# Side-chain swaps in a minibinder against FliJ

The target is the bacterial flagellar protein FliJ.

Target sequence: MAKLDPLIRVRKHAIEQKQKFLASLYAKAEELKNQRDTLETQLAIEAEKTKDLGAEMMGYFGAYADSVHVQIKEIDQVREHLEGRIKMAQDDMRDAFAELKKVEIIDDRRRAEALAELDKKAAEELDEIAINMFRRNNEDD

Starting binder sequence: SLEAALKLVKQMRKRAENQPLIQLSDDGDDEDDEYYEKVQESSKKVKLSILEKMEKMLEEKLKKE

Structure prediction before any mutation:
Amino acid sequence: MAKLDPLIRVRKHAIEQKQKFLASLYAKAEELKNQRDTLETQLAIEAEKTKDLGAEMMGYFGAYADSVHVQIKEIDQVREHLEGRIKMAQDDMRDAFAELKKVEIIDDRRRAEALAELDKKAAEELDEIAINMFRRNNEDD
Amino acid sequence: SLEAALKLVKQMRKRAENQPLIQLSDDGDDEDDEYYEKVQESSKKVKLSILEKMEKMLEEKLKKE
Repeated sequence: MAKLDPLIRVRKHAIEQKQKFLASLYAKAEELKNQRDTLETQLAIEAEKTKDLGAEMMGYFGAYADSVHVQIKEIDQVREHLEGRIKMAQDDMRDAFAELKKVEIIDDRRRAEALAELDKKAAEELDEIAINMFRRNNEDD
Repeated sequence: SLEAALKLVKQMRKRAENQPLIQLSDDGDDEDDEYYEKVQESSKKVKLSILEKMEKMLEEKLKKE
């Protein structure tokens, strides 16, 4: 009756591991967003503090700002790739849930069939008792 | 002032030098992690090169007063 319980437990454990992995991807996505936003904020502060330092410094700061913008674009490319990994992990988890559900349906069916067989056997035992009662009362035959 | 600008650039350089690389995966064998580490290292090198030039320029200007 419970022969599928170990399989169900194994599949539930696998789903929990996939959930932890997905959570780690979400945490990394948040970390990248924070790093990107920090670069933008710091660049704005640095630009304000250097705006009055003359043309030569503005040239070097321009090159620095360009390098920060390249870095931001590289982070955004990483974020885009991570979004794809998140979608794949979500799909993988969805598939794992579907497989667990199939096993649970089979397990439920087997338990229902076992209960129906027990009910059938109980009804057959009651019929035998009734037959024996009538046979005792009638004596012949 | 040139002194304030040099202080700012030194702070910018220190911040850039100390910024940790961002890991994308927990499994450690992910080829994506190696790619993104190289990208981050390359960007860091470019930024530090520019900051070093800014720092040297300001130091030379302060030397001449």

All structures and binding outcomes here are computed predictions, not laboratory measurements.

## R15Q, M54L, K61L

Binder Arg15 touches target Gln42 and forms a salt bridge with Glu46. Binder Met54 rests on target Met57 and Tyr60, and binder Lys61 pairs with target Glu56. Are these swaps bad news for binding?

Result: Yes, very bad news in the prediction. The candidate cannot be placed reliably. Removing the charge pairs or branching the side chain at 54 could be responsible.

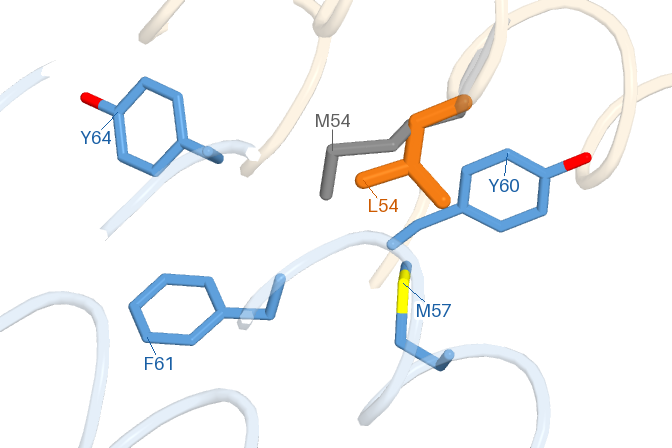
M54L laid onto the earlier pose near target Met57 and Tyr60, with the old side chain gray, the new one orange and target residues blue. Each close-up shows one of several predicted models, with close polar atoms joined by dashes; the discussion ignores those that don't recur across predictions.

## Q19I, L24M, Y36Q, K61Y

Binder Gln19 grazes target Gln71, binder Leu24 and Tyr36 touch target Val78, and binder Lys61 pairs with target Glu56. How does this candidate compare with the current lead, the starting design?

Result: It is predicted to bind comparably and is not kept. Met24 holds target Val78, but Gln36 loses steady contact and Tyr61 only brushes target Glu56. That salt bridge appears dispensable.

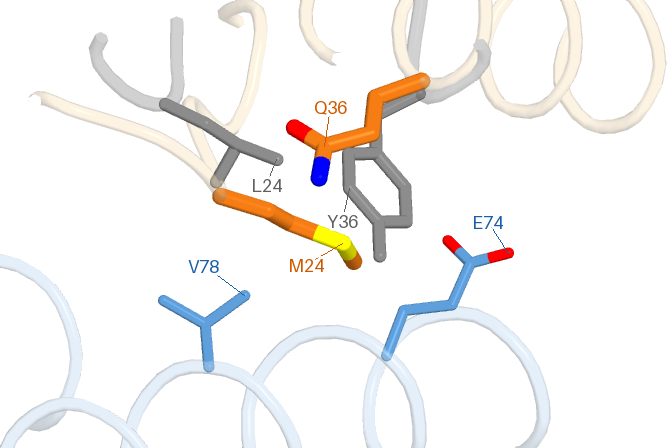
L24M and Y36Q near target Glu74 and Val78, with the old binder laid onto the new pose.

## M54Y, L58Y, K61R

Binder Met54 and Leu58 both touch target Met57, Met54 also meets target Tyr60, and binder Lys61 pairs with target Glu56. How would these swaps change engagement?

Result: They weaken predicted engagement. Arg61 keeps the salt bridge and Tyr58 still touches target Met57, but Tyr54 retains only target Tyr60, and the binder shifts. The rings may be too bulky here.

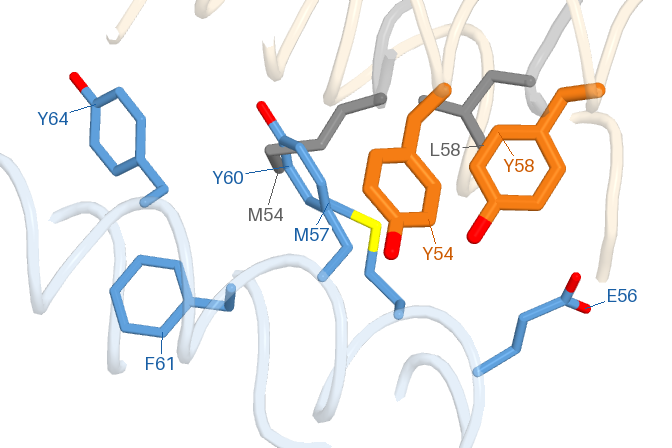
M54Y and L58Y beside target Met57, Tyr60 and Phe61.

## Q19R, M54Q

Binder Gln19 skims target Gln71, while binder Met54 lies against target Met57 and Tyr60. Is this candidate better, worse or tied?

Result: Far worse in the prediction, with no dependable placement. A polar amide probably suits the greasy patch around binder position 54 poorly, though Arg19 may contribute.

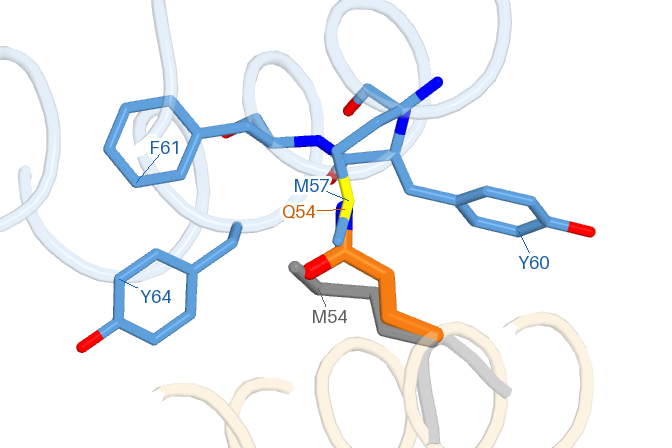
M54Q laid onto the earlier pose near target Met57, Tyr60 and Phe61.

## E31P, K53R

Binder Glu31 has no steady target contact, and binder Lys53 leans on target Tyr60. Are these swaps favourable or unfavourable?

Result: Favourable, as modelled, and the candidate becomes the current lead. Pro31 makes no steady contact and Arg53 only grazes target Tyr60, so neither explains the gain directly. Binder Asp30 gains a hydrogen bond to target His81, perhaps because proline shapes the neighbouring start of the second helix.

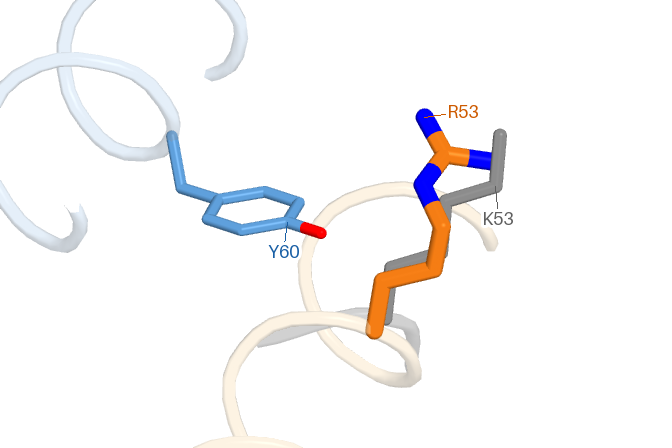
K53R beside target Tyr60.

## M12K, P20K, L24P, D29T

Binder Met12 touches target Glu46, Phe61 and Tyr64, and binder Leu24 touches target Val78 and His81. Binder Pro20 and Asp29 skim target Gln35 and Arg85, respectively. Is this candidate affinity-enhancing, affinity-reducing or neutral?

Result: Strongly affinity-reducing in the prediction, with no trustworthy arrangement of the complex. Placing a charge against aromatic rings may be costly, as may moving a proline within the loop.

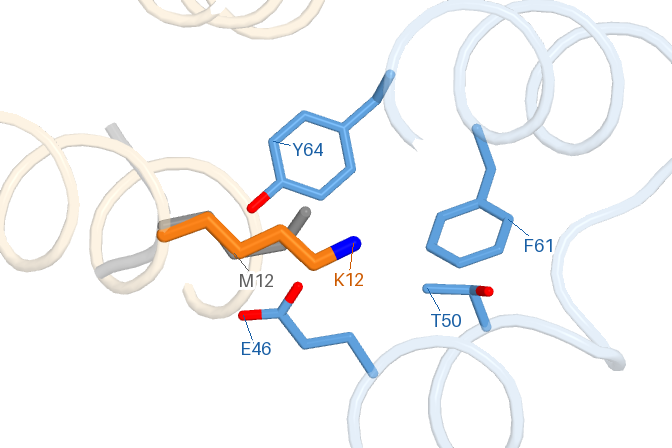
M12K near target Glu46, Phe61 and Tyr64.

## P20H, S43I, M57F

Binder Pro20 brushes target Gln35, binder Ser43 hydrogen-bonds to target Glu74, and binder Met57 touches target Glu56, Met57 and Tyr60. Are these swaps bad news for binding?

Result: No, they are predicted to be good news, and this becomes the current lead. His20 hydrogen-bonds to target Glu31, Ile43 settles against target Val70 and Gln71, and Phe57 keeps methionine's partners. Added nonpolar surface and the new loop bond plausibly help, though their shares are unknown.

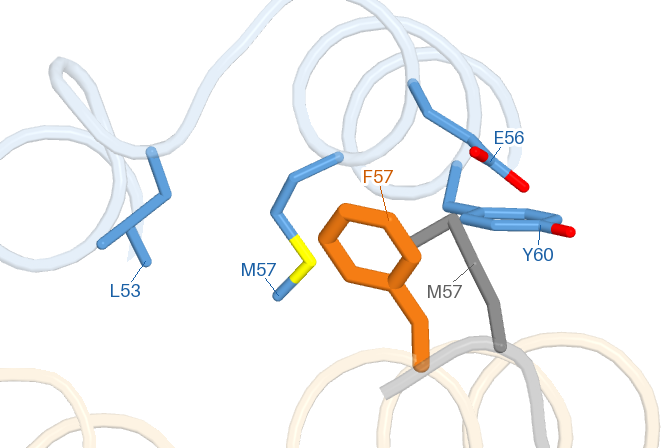
M57F against target Glu56, Met57 and Tyr60.

## I43T, K47F, L51A

Binder Ile43 touches target Val70 and Gln71. Binder Lys47 and Leu51 both meet target Tyr64, and Lys47 hydrogen-bonds to target Gln71. How does this candidate compare with the current lead?

Result: It is predicted to bind far worse and cannot be positioned with confidence. Threonine and alanine offer less nonpolar surface, while phenylalanine cannot supply lysine's hydrogen bond. Any of these might matter.

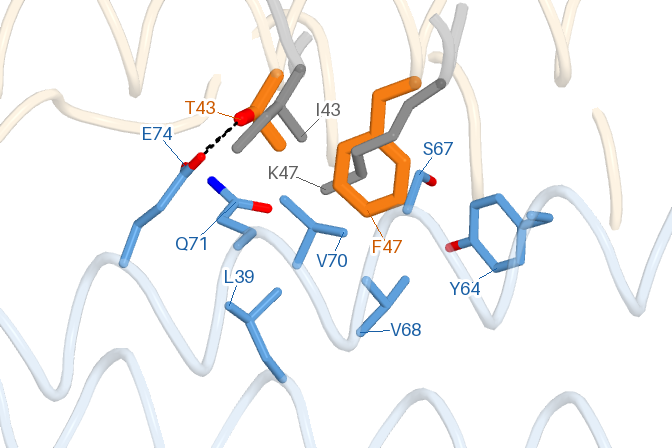
K47F and I43T near target Tyr64, Val70 and Gln71.

## Q19A, M54V

Binder Gln19 now hydrogen-bonds to target Gln71, and binder Met54 touches target Met57, Tyr60 and Phe61. How would these swaps change engagement?

Result: They greatly weaken predicted engagement. Ala19 loses the hydrogen bond, and Val54 no longer reaches target Phe61. Methionine's long, flexible chain may fit this patch especially well, although it is never swapped alone.

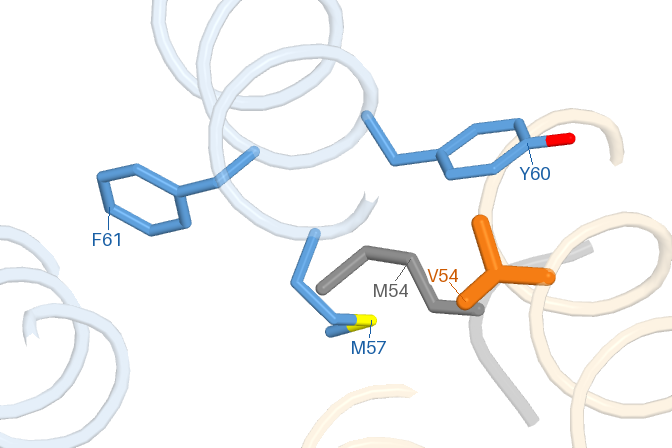
M54V beside target Met57, Tyr60 and Phe61.

## R15K, L51M

Binder Arg15 hydrogen-bonds to target Gln42 and pairs with Glu46, while binder Leu51 touches target Tyr64. Is this candidate better, worse or tied?

Result: Worse, as computed. Met51 still meets target Tyr64, but Lys15 has no steady partner despite keeping the charge. Whether that loss or a subtler change in fit at 51 causes the decline is unresolved.

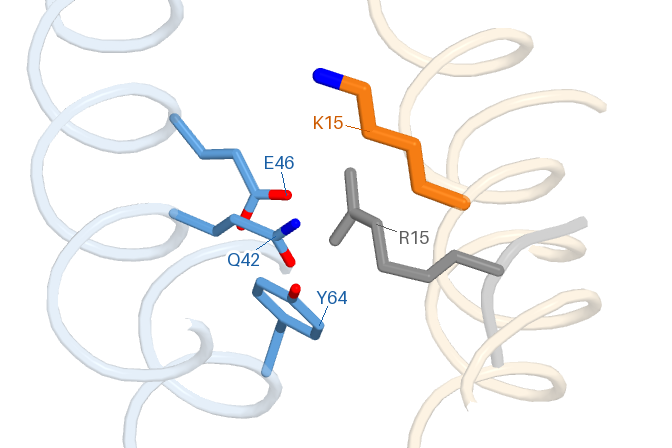
R15K near target Gln42 and Glu46.

## L2K, M12Q, R15A

Binder Leu2 has no steady contact, binder Met12 touches target Glu46 and Tyr64, and binder Arg15 engages target Gln42 and Glu46. Are these swaps favourable or unfavourable?

Result: Strongly unfavourable in the prediction. Lys2 grazes target Leu53, and Ala15 loses arginine's contacts. Gln12 hydrogen-bonds to target Glu46 but leaves Tyr64. Together with the M12K candidate, this suggests that position 12 prefers a nonpolar side chain.

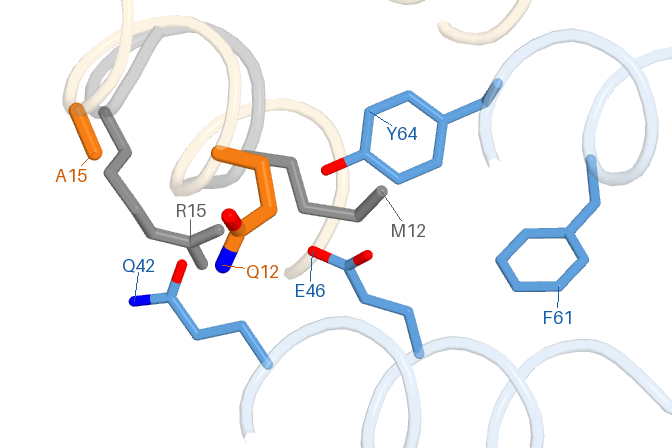
M12Q and R15A near target Gln42, Glu46 and Tyr64.

## L8F, Q19E, D32V, Y36F

Binder Leu8 touches target Glu46 and Lys49, and binder Gln19 hydrogen-bonds to target Gln71. Binder Asp32 skims target His81, and binder Tyr36 meets target Val78. Is this candidate affinity-enhancing, affinity-reducing or neutral?

Result: Affinity-enhancing in the prediction, making it the current lead. Phe8 and Glu19 keep the existing partners, Val32 rests on target His81, and Phe36 reaches target Leu32, Ile75 and Val78. Binder Asp33 also gains a salt bridge to target Arg85. Dropping tyrosine's hydroxyl may let the ring nestle into the hydrophobic patch, but no swap is isolated.

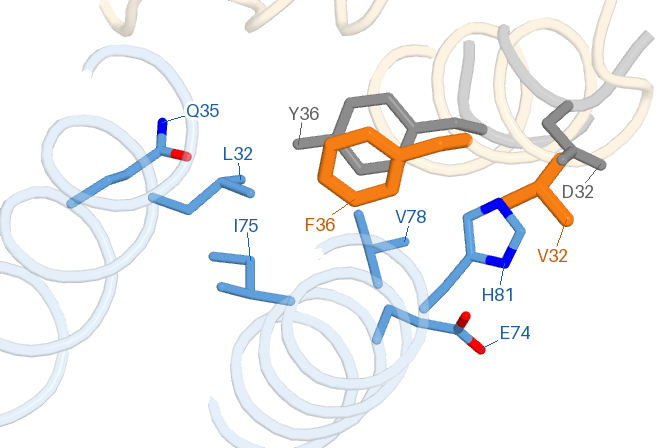
Y36F and D32V near target Leu32, Ile75, Val78 and His81.

## A5V, L24I

Binder Ala5 touches target Leu53, and binder Leu24 touches target Val78. Are these swaps bad news for binding?

Result: No, predicted binding is about the same, and the current lead stays. Both keep their partners and Ile24 adds target Leu82, while binder Asp33 loses its salt bridge. These sites seem to accept similar nonpolar residues.

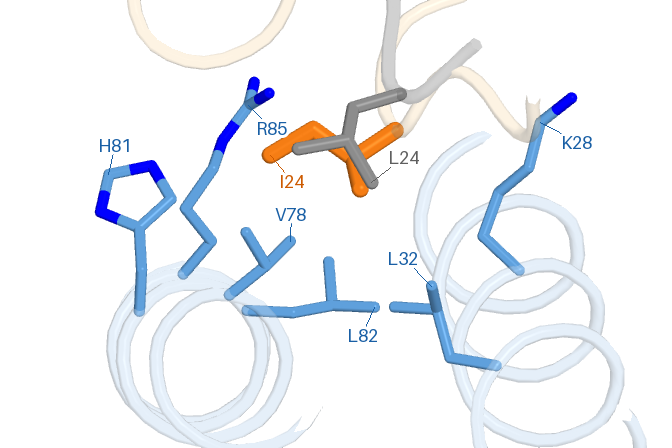
L24I near target Val78 and Leu82.

## V46D, R53K

Binder Val46 brushes target Ser67, and binder Arg53 now leans on target Tyr60. How does this candidate compare with the current lead?

Result: It is predicted to bind comparably and is set aside. Asp46 remains peripheral, which probably makes its charge tolerable. Lys53 still touches target Tyr60, suggesting that either long basic side chain serves.

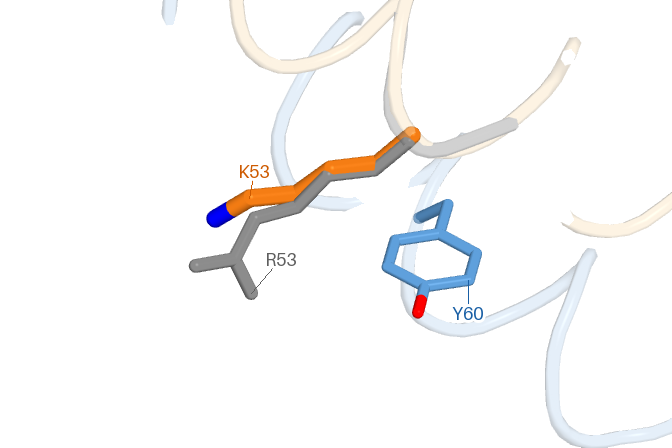
R53K beside target Tyr60.

## R15D, K61P

Binder Arg15 bonds with target Gln42 and Glu46, while binder Lys61 now only skims target Leu53. How would these swaps change engagement?

Result: They leave predicted engagement about unchanged and are not kept. Neither new residue has a steady target contact. Even charge reversal at 15 is tolerated in this lead, which cautions against blaming the earlier declines on losing arginine alone.

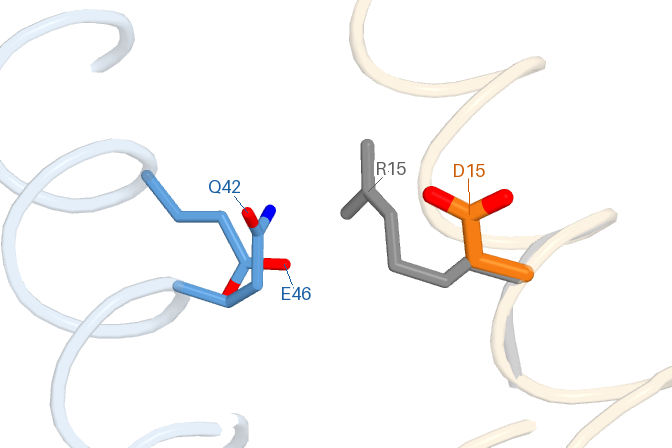
R15D near target Gln42 and Glu46.

## V39A, I50A, R53K

Binder Val39 touches target Glu74, binder Ile50 meets target Ala63 and Tyr64, and binder Arg53 rests on target Tyr60. Is this candidate better, worse or tied?

Result: A predicted tie, so the current lead stays. Ala50 and Lys53 keep their partners. Ala39 only grazes target Glu74, which binder Phe36 now touches. Neighbours may compensate for the smaller side chains.

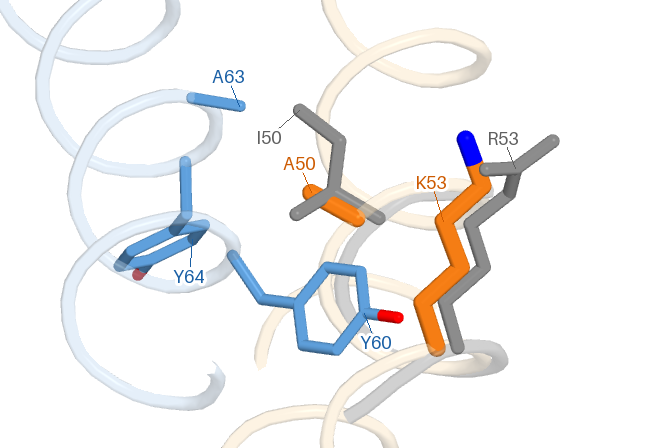
I50A and R53K near target Tyr60, Ala63 and Tyr64.

## A5V, Q23N, L24I

Binder Ala5 and Leu24 touch target Leu53 and Val78, respectively, and binder Gln23 makes a backbone hydrogen bond with target Lys28. Are these swaps favourable or unfavourable?

Result: Neither; they look neutral in the prediction and are not kept. All these contacts survive, and a bond made through the backbone is probably indifferent to a shorter side chain.

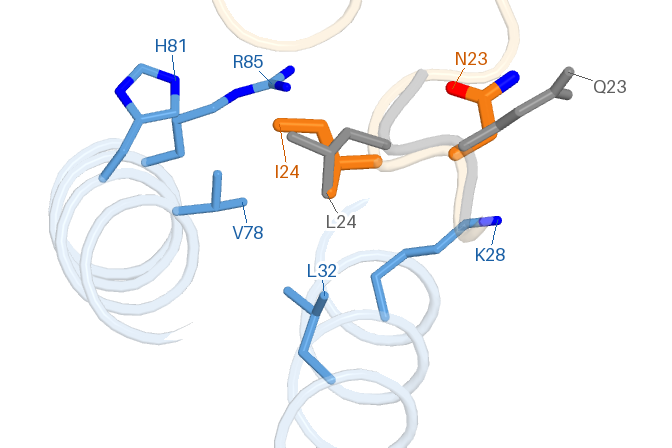
L24I and Q23N near target Lys28 and Val78.

## V32S, D33N, K47R, I50F

Binder Val32 touches target His81, and binder Asp33 pairs with target Arg85. Binder Lys47 engages target Tyr64 and Gln71, and binder Ile50 meets target Ala63 and Tyr64. Is this candidate affinity-enhancing, affinity-reducing or neutral?

Result: Strongly affinity-reducing in the prediction, with no reliable binding position. Larger residues may crowd target Tyr64. Losing the Asp33 salt bridge seems an insufficient explanation, since tied candidates also lack it.

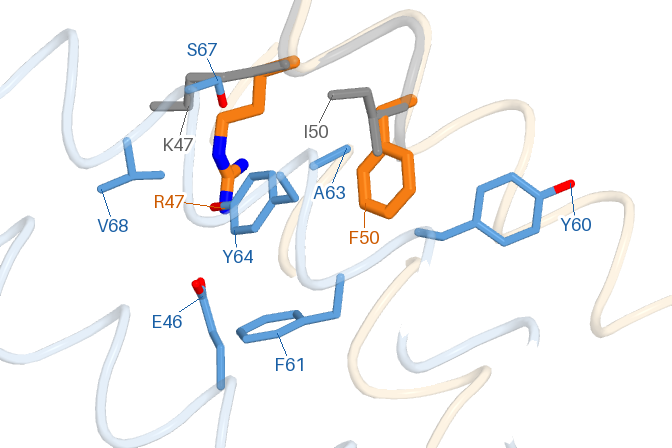
I50F and K47R laid onto the earlier pose near target Ala63, Tyr64 and Ser67.

## What FliJ wants from a binder

The best design carries L8F, Q19E, P20H, E31P, D32V, Y36F, S43I, K53R and M57F. It is predicted to bind far better than the start, with a confidently modelled interface.

Final binder sequence: SLEAALKFVKQMRKRAENEHLIQLSDDGDDPVDEYFEKVQESIKKVKLSILERMEKFLEEKLKKE

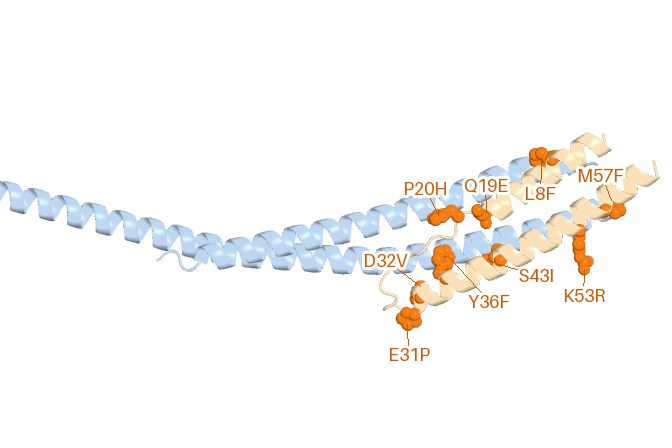
The final complex, with the target pale blue, the binder pale orange and side chains that differ from the start as orange spheres.

The predictions favor largely nonpolar coverage of the target's helices, though every inference rests on grouped swaps. Binder Met54, Phe57 and Leu58 cover the patch around target Met57 and Tyr60, while binder Met12, Lys47 and Leu51 surround target Tyr64. Further along, binder Ile43 meets target Val70, Phe36 meets target Leu32, Ile75 and Val78, and Val32 meets target His81.

Hydrogen-bonding residues suit binder positions 19, 20 and 47, facing target Gln71 and Glu31. The salt bridges from binder positions 15, 33 and 61 appear optional, and positions 5, 23, 24, 39, 46 and 53 tolerate modest changes.

The predictions favor keeping Met54 and Lys47, and avoiding polar residues at 12, an aromatic ring at 50, and simultaneous trimming of 43 and 51.